# Tuning a nanobody against ribosomal-protein-alanine N-acetyltransferase

A loop isoleucine stands out at this site on the Lactobacillales ribosomal-protein-alanine N-acetyltransferase: the starting nanobody surrounds it with aromatic rings and hydrogen-bonds to its backbone. All structures and binding outcomes here are computed, and none has been measured.

Target sequence: MNHCGTQEIESERLLLRKFEENDAELMYKNWANDTEVTQFLTWPAHESSDETRSLLKNGILSYEDPDTYRWCIVLKETGEPIGSISVVSISTRVESVELGYCIGKEYWNKGFMTETLKEIVFFLFKDIGVNRIEAHVDPRNAGSGKVLEKSGLTYTGLRRQVAINNTGLCDIMTYEIIRQDYSSL

Starting nanobody: QVQLVESGGGLVQPGGSLRLSCAASGFTLSSSSLLFMGWFRQAPGQGLEAVAAIRASNGETYYADSVKGRFTISRDNSKNTLYLQMNSLRAEDTAVYYCAALFLGKGPVGGLFDYWGQGTLVTVSS

Numbering runs sequentially along each chain, not by an antibody scheme. Each mutant is one swap away from the baseline, the best design so far.

## 1. F113Y

F113Y, in the binder's CDR3, gives a large predicted loss. The phenylalanine rests against target I164, whereas the tyrosine mutant has no reliable modelled pose. The added hydroxyl may be costly to bury beside a hydrocarbon side chain.

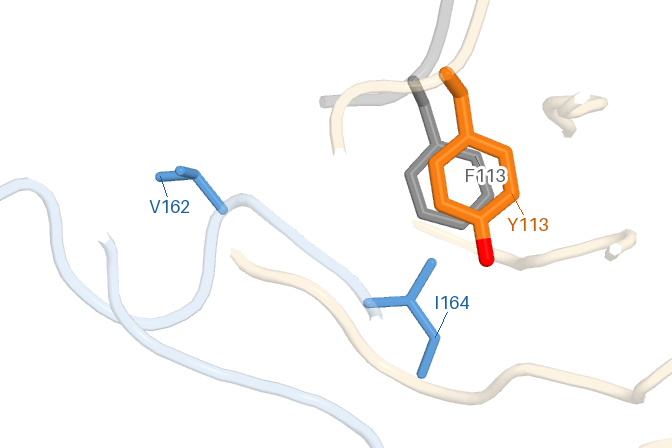
F113Y, with the old side chain in gray, the new one in orange, and target V162 and I164 in blue. In every panel, a dashed line is a polar contact in that particular model; a bond that most other predictions lack is treated as absent in the text.

## 2. F113M

F113M is predicted to improve binding and becomes the baseline. Methionine keeps the contact with target I164, binder F40 and A53 now reach that residue too, and binder L35 meets target T42. A flexible hydrophobic chain probably lets its neighbours settle closer than a rigid ring does.

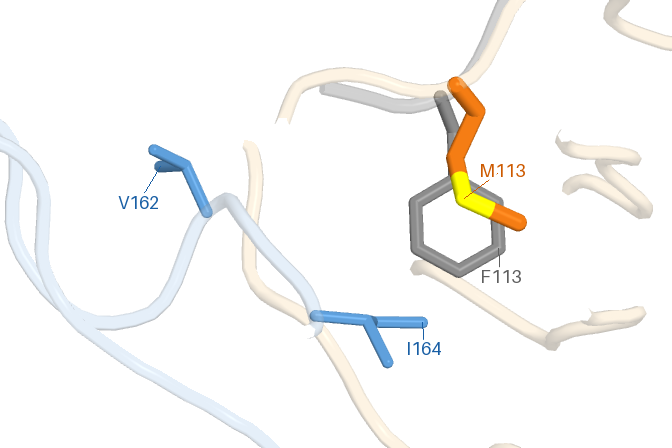
F113M beside target V162 and I164.

## 3. L112W

L112W, in CDR3, scores far below the baseline. Leucine lies against target H136 and I172, and with tryptophan the binder cannot be placed with confidence. The indole is probably too bulky for that space.

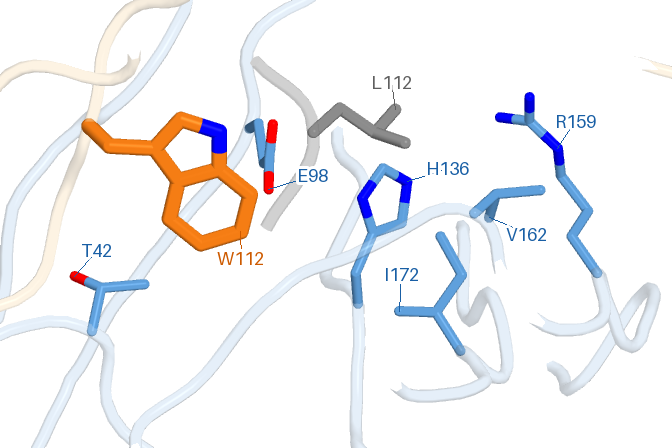
L112W laid onto the earlier design's pose, near target H136, V162 and I172.

## 4. P108Q

Predicted affinity increases with the CDR3 swap P108Q, which is carried forward. Proline packs against target L41, W43, G100 and Y101, while glutamine only grazes T42 and V88. Thinner packing does not explain a gain, though a freer backbone or a polar side chain may suit this part of the loop.

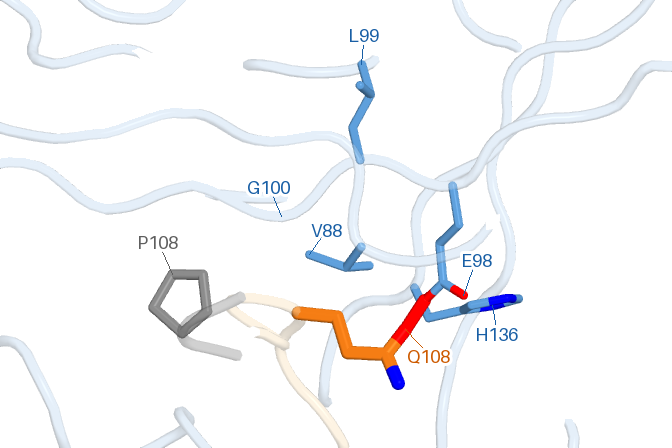
P108Q near target V88, E98 and G100, with the old binder laid onto the new pose.

## 5. G110T

G110T leaves predicted binding essentially unchanged, so glycine stays in this CDR3 position. It only brushes target A163 and I172, whereas threonine hydrogen-bonds to E98 and leans on H136. The cost of desolvating polar groups or restricting the loop may cancel those additions.

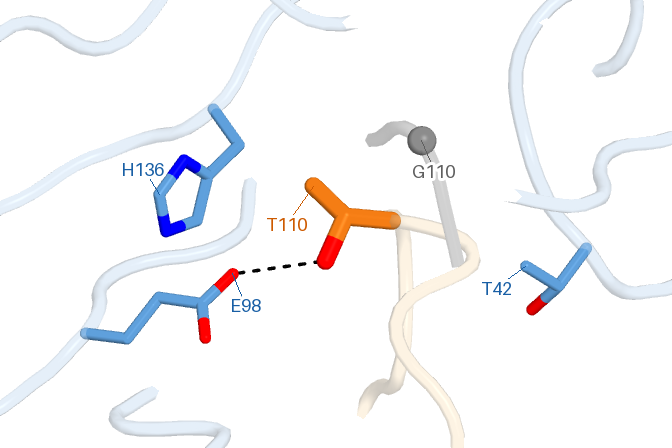
G110T near target T42, E98 and H136, with the old binder laid onto the new pose.

## 6. G111W

G111W, also in CDR3, is far inferior by the score. Glycine makes a backbone-to-backbone hydrogen bond with target I164. Tryptophan instead bonds to the backbone of H136 and packs against H136, N165 and I172. Binder Q108 gains contacts with target S86 and V88, while binder L35 loses target T42. The new contacts apparently cannot make up for the backbone pairing, which may hold the loop in register.

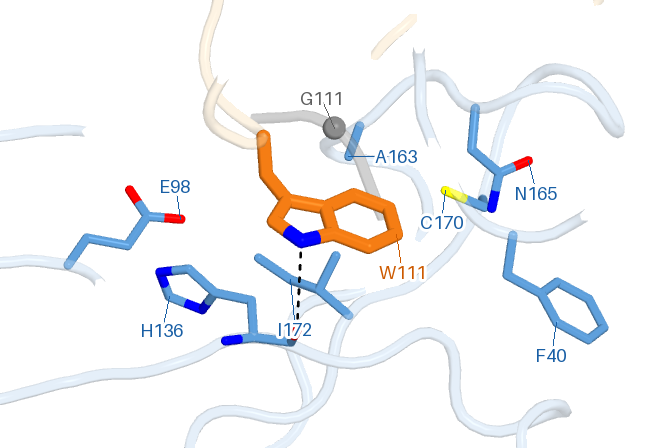
G111W among target H136, N165 and I172.

## 7. F36L

F36L, in CDR1, is predicted to impair binding severely. The ring spans target T42, I164 and N165, bridging two loops, and the mutant yields no trustworthy pose. Leucine is still hydrophobic but presumably lacks the reach and flat surface for that job.

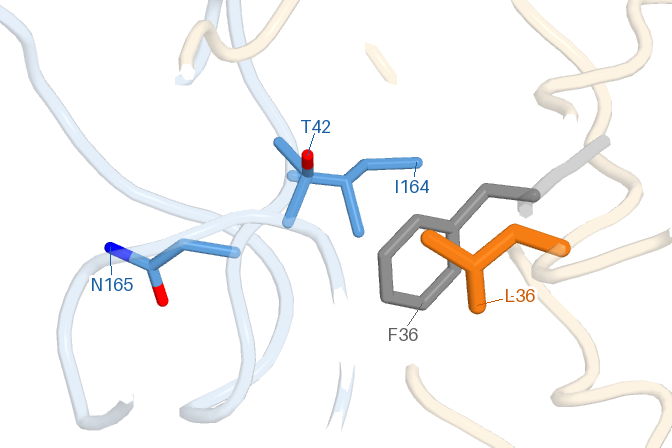
F36L with target T42, I164 and N165.

## 8. V109S

V109S brings a predicted gain and joins M113 and Q108 in the baseline. This CDR3 valine packs against target L41, while serine sits lightly by T42, V88 and E98. The contacts offer no clear cause, but a small hydroxyl-bearing residue may be more comfortable near the acidic E98.

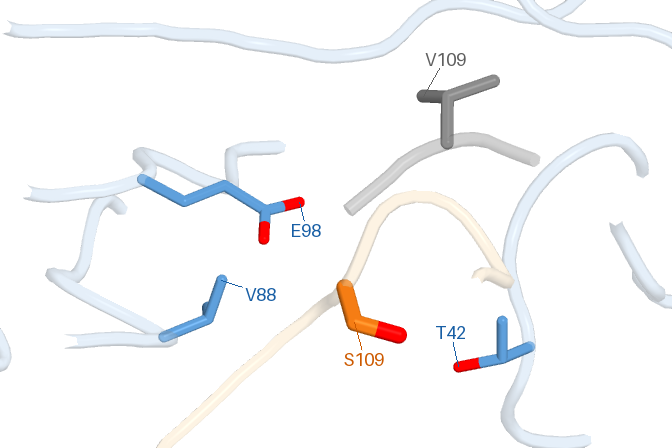
V109S near target T42, V88 and E98, with the old binder laid onto the new pose.

## 9. M113F

M113F scores below the baseline, so methionine stays. Both side chains contact target I164. With the ring, binder Y62 gains I164 but binder F40 loses it, and binder L35 and F36 lose target W43 and T42, respectively. As in mutant 2, methionine's advantage seems to lie in how the surrounding residues fit.

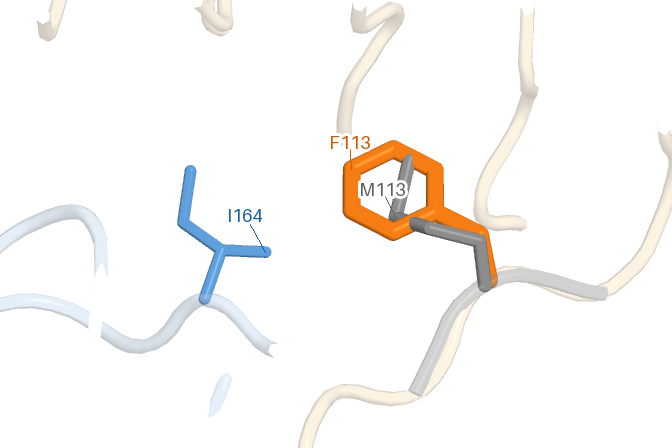
M113F next to target I164.

## 10. G107L

Predicted affinity decreases sharply with G107L in CDR3. Glycine skims target V88, and leucine does little more, skimming V88 and S89. These contacts leave the loss unexplained; the loop may need a backbone shape that glycine adopts more easily.

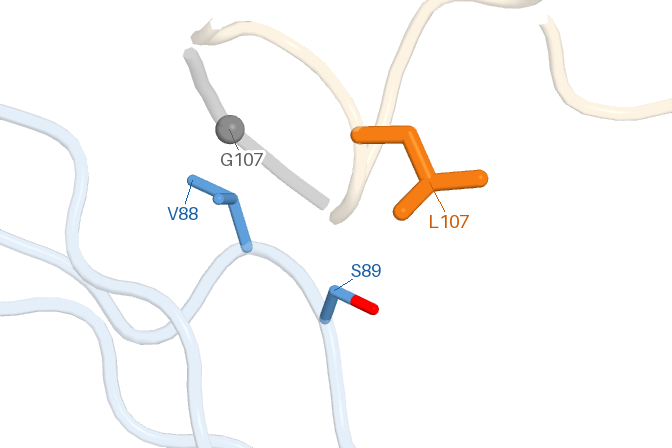
G107L by target V88 and S89, with the old binder laid onto the new pose.

## 11. L104K

The CDR3 swap L104K produces a large predicted loss. Leucine rests on target W43, whereas lysine makes only glancing contact with target L55. Binder L35 also loses W43 and binder R55 loses target P44, although binder Q108 picks up target C102. A charged chain is probably a poor substitute for leucine against the indole.

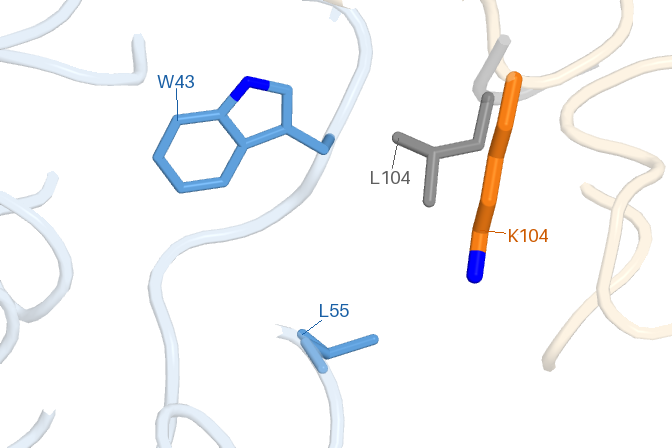
L104K with target W43 and L55.

## 12. Q108L

Q108L is inferior to the baseline by the score. Glutamine lies loosely among target L41, T42, W43, S86, V88, G100 and Y101, while leucine packs against W43, G100, Y101 and C102. As with proline, closer nonpolar packing fares worse, which suggests that polarity matters here.

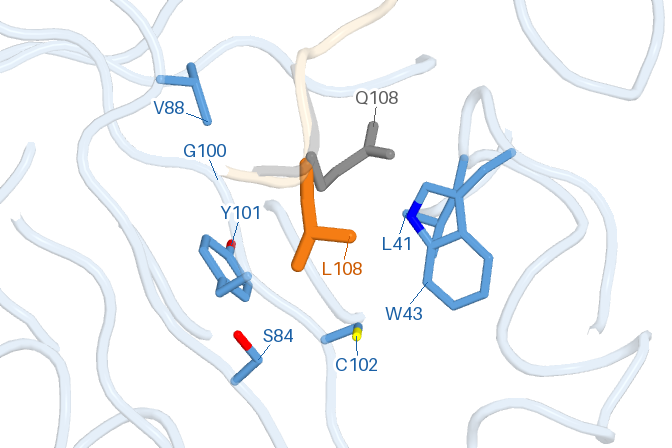
Q108L among target W43, G100, Y101 and C102.

## 13. Q108T

Q108T scores about level with the baseline, and glutamine is kept. Threonine replaces those loose contacts with packing against target L41 and a hydrogen bond to W43. The tie fits a preference for a neutral polar residue, with some freedom of shape.

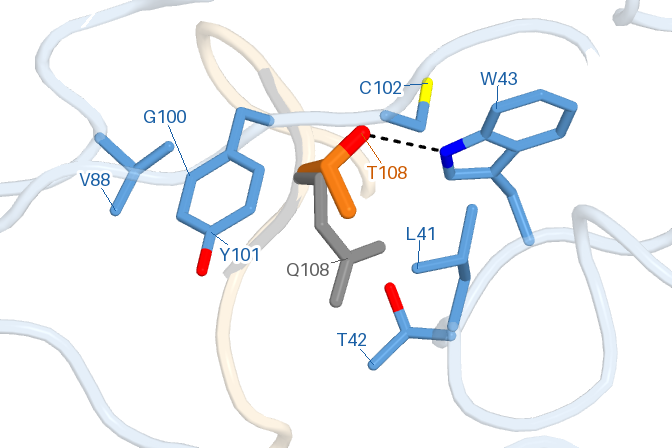
Q108T near target L41, T42 and W43.

## 14. L35Y

L35Y, in CDR1, is predicted to impair binding greatly. Leucine fits against target T42 and W43, and no dependable pose emerges with tyrosine. The longer, rigid side chain may crowd this target loop.

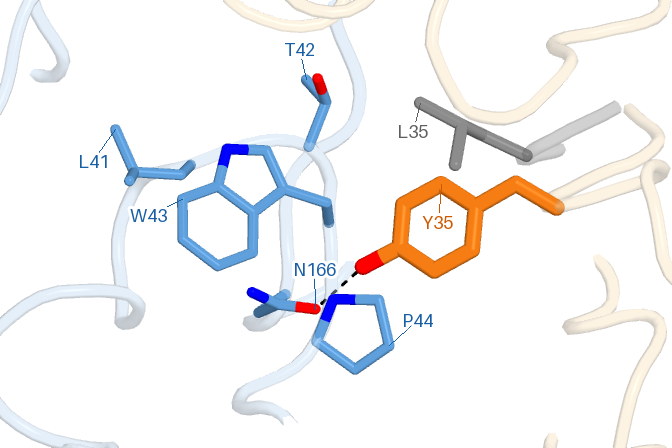
L35Y beside target T42, W43 and P44.

## 15. R55Y

With R55Y in CDR2, predicted affinity decreases steeply. Arginine hydrogen-bonds to the backbone of target T42 and to N166 while lying against P44. The mutant's placement is uncertain, but tyrosine probably cannot link the two target loops as the guanidinium group does.

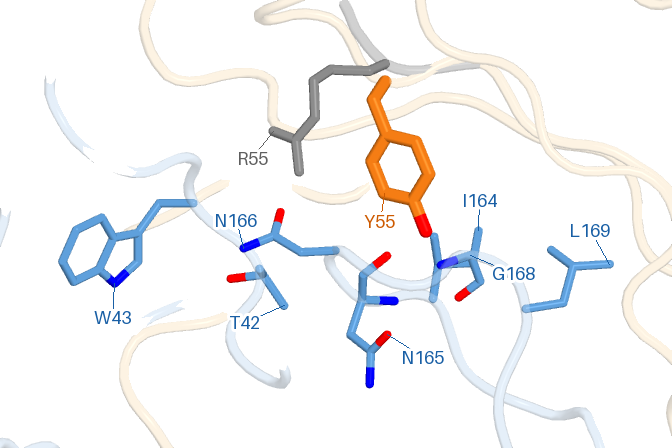
R55Y laid onto the earlier design's pose, near target T42, W43 and N166.

## 16. Y62L

The CDR2 mutant Y62L scores far below the baseline. Tyrosine covers target T167, G168 and L169, while leucine keeps only G168 and L169. Binder F36 also loses target T42, and binder R55 loses target P44. The broad ring likely helps seat the neighbouring binder residues as well as covering its own patch.

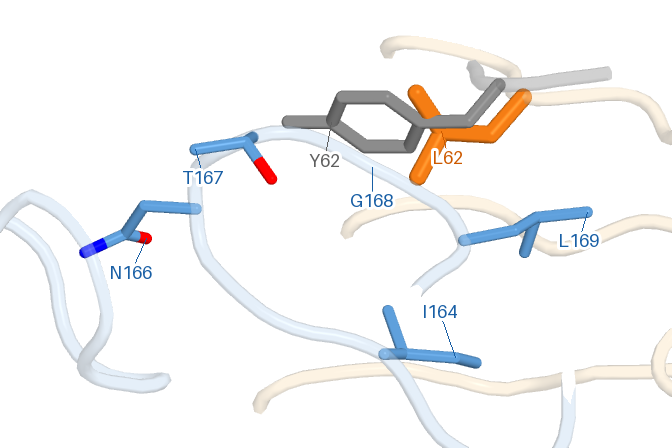
Y62L with target T167, G168 and L169.

## What this target wants from a binder

The best design overall is P108Q/V109S/F113M, a large predicted gain over the start, with a confidently modelled interface.

Final nanobody: QVQLVESGGGLVQPGGSLRLSCAASGFTLSSSSLLFMGWFRQAPGQGLEAVAAIRASNGETYYADSVKGRFTISRDNSKNTLYLQMNSLRAEDTAVYYCAALFLGKGQSGGLMDYWGQGTLVTVSS

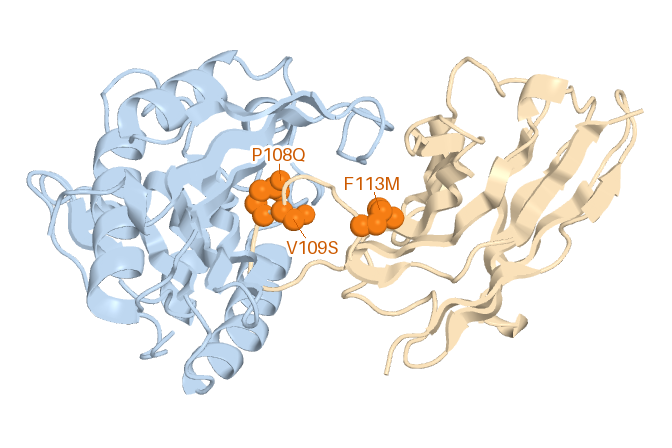
The whole final complex, with the target pale blue, the binder pale orange and the P108Q/V109S/F113M side chains as orange spheres.

The predictions favor a binder that holds both the target's T42–P44 loop and its loop around I164. Binder F36 and R55 bridge them, one with an aromatic ring and the other with hydrogen bonds. Leucines at binder 35 and 104 cover target W43, binder L112 fits against target H136, V162 and I172, and the ring of binder Y62 lies along target T167–L169. At I164 itself, the favored partners are a glycine at 111 for backbone pairing and a flexible methionine at 113. The model also shows a salt bridge from binder K106 to target D67 and a backbone hydrogen bond from binder A50 to target Q161, though no swap tests either.

In the middle of CDR3, the predictions favor glycine at 107, glutamine or threonine at 108 and serine at 109, and they accept glycine or threonine at 110. They disfavor larger side chains at 35, 107, 111 and 112, aromatic rings at 113, lysine at 104, tyrosine at 55, and leucine at 36, 62 or 108.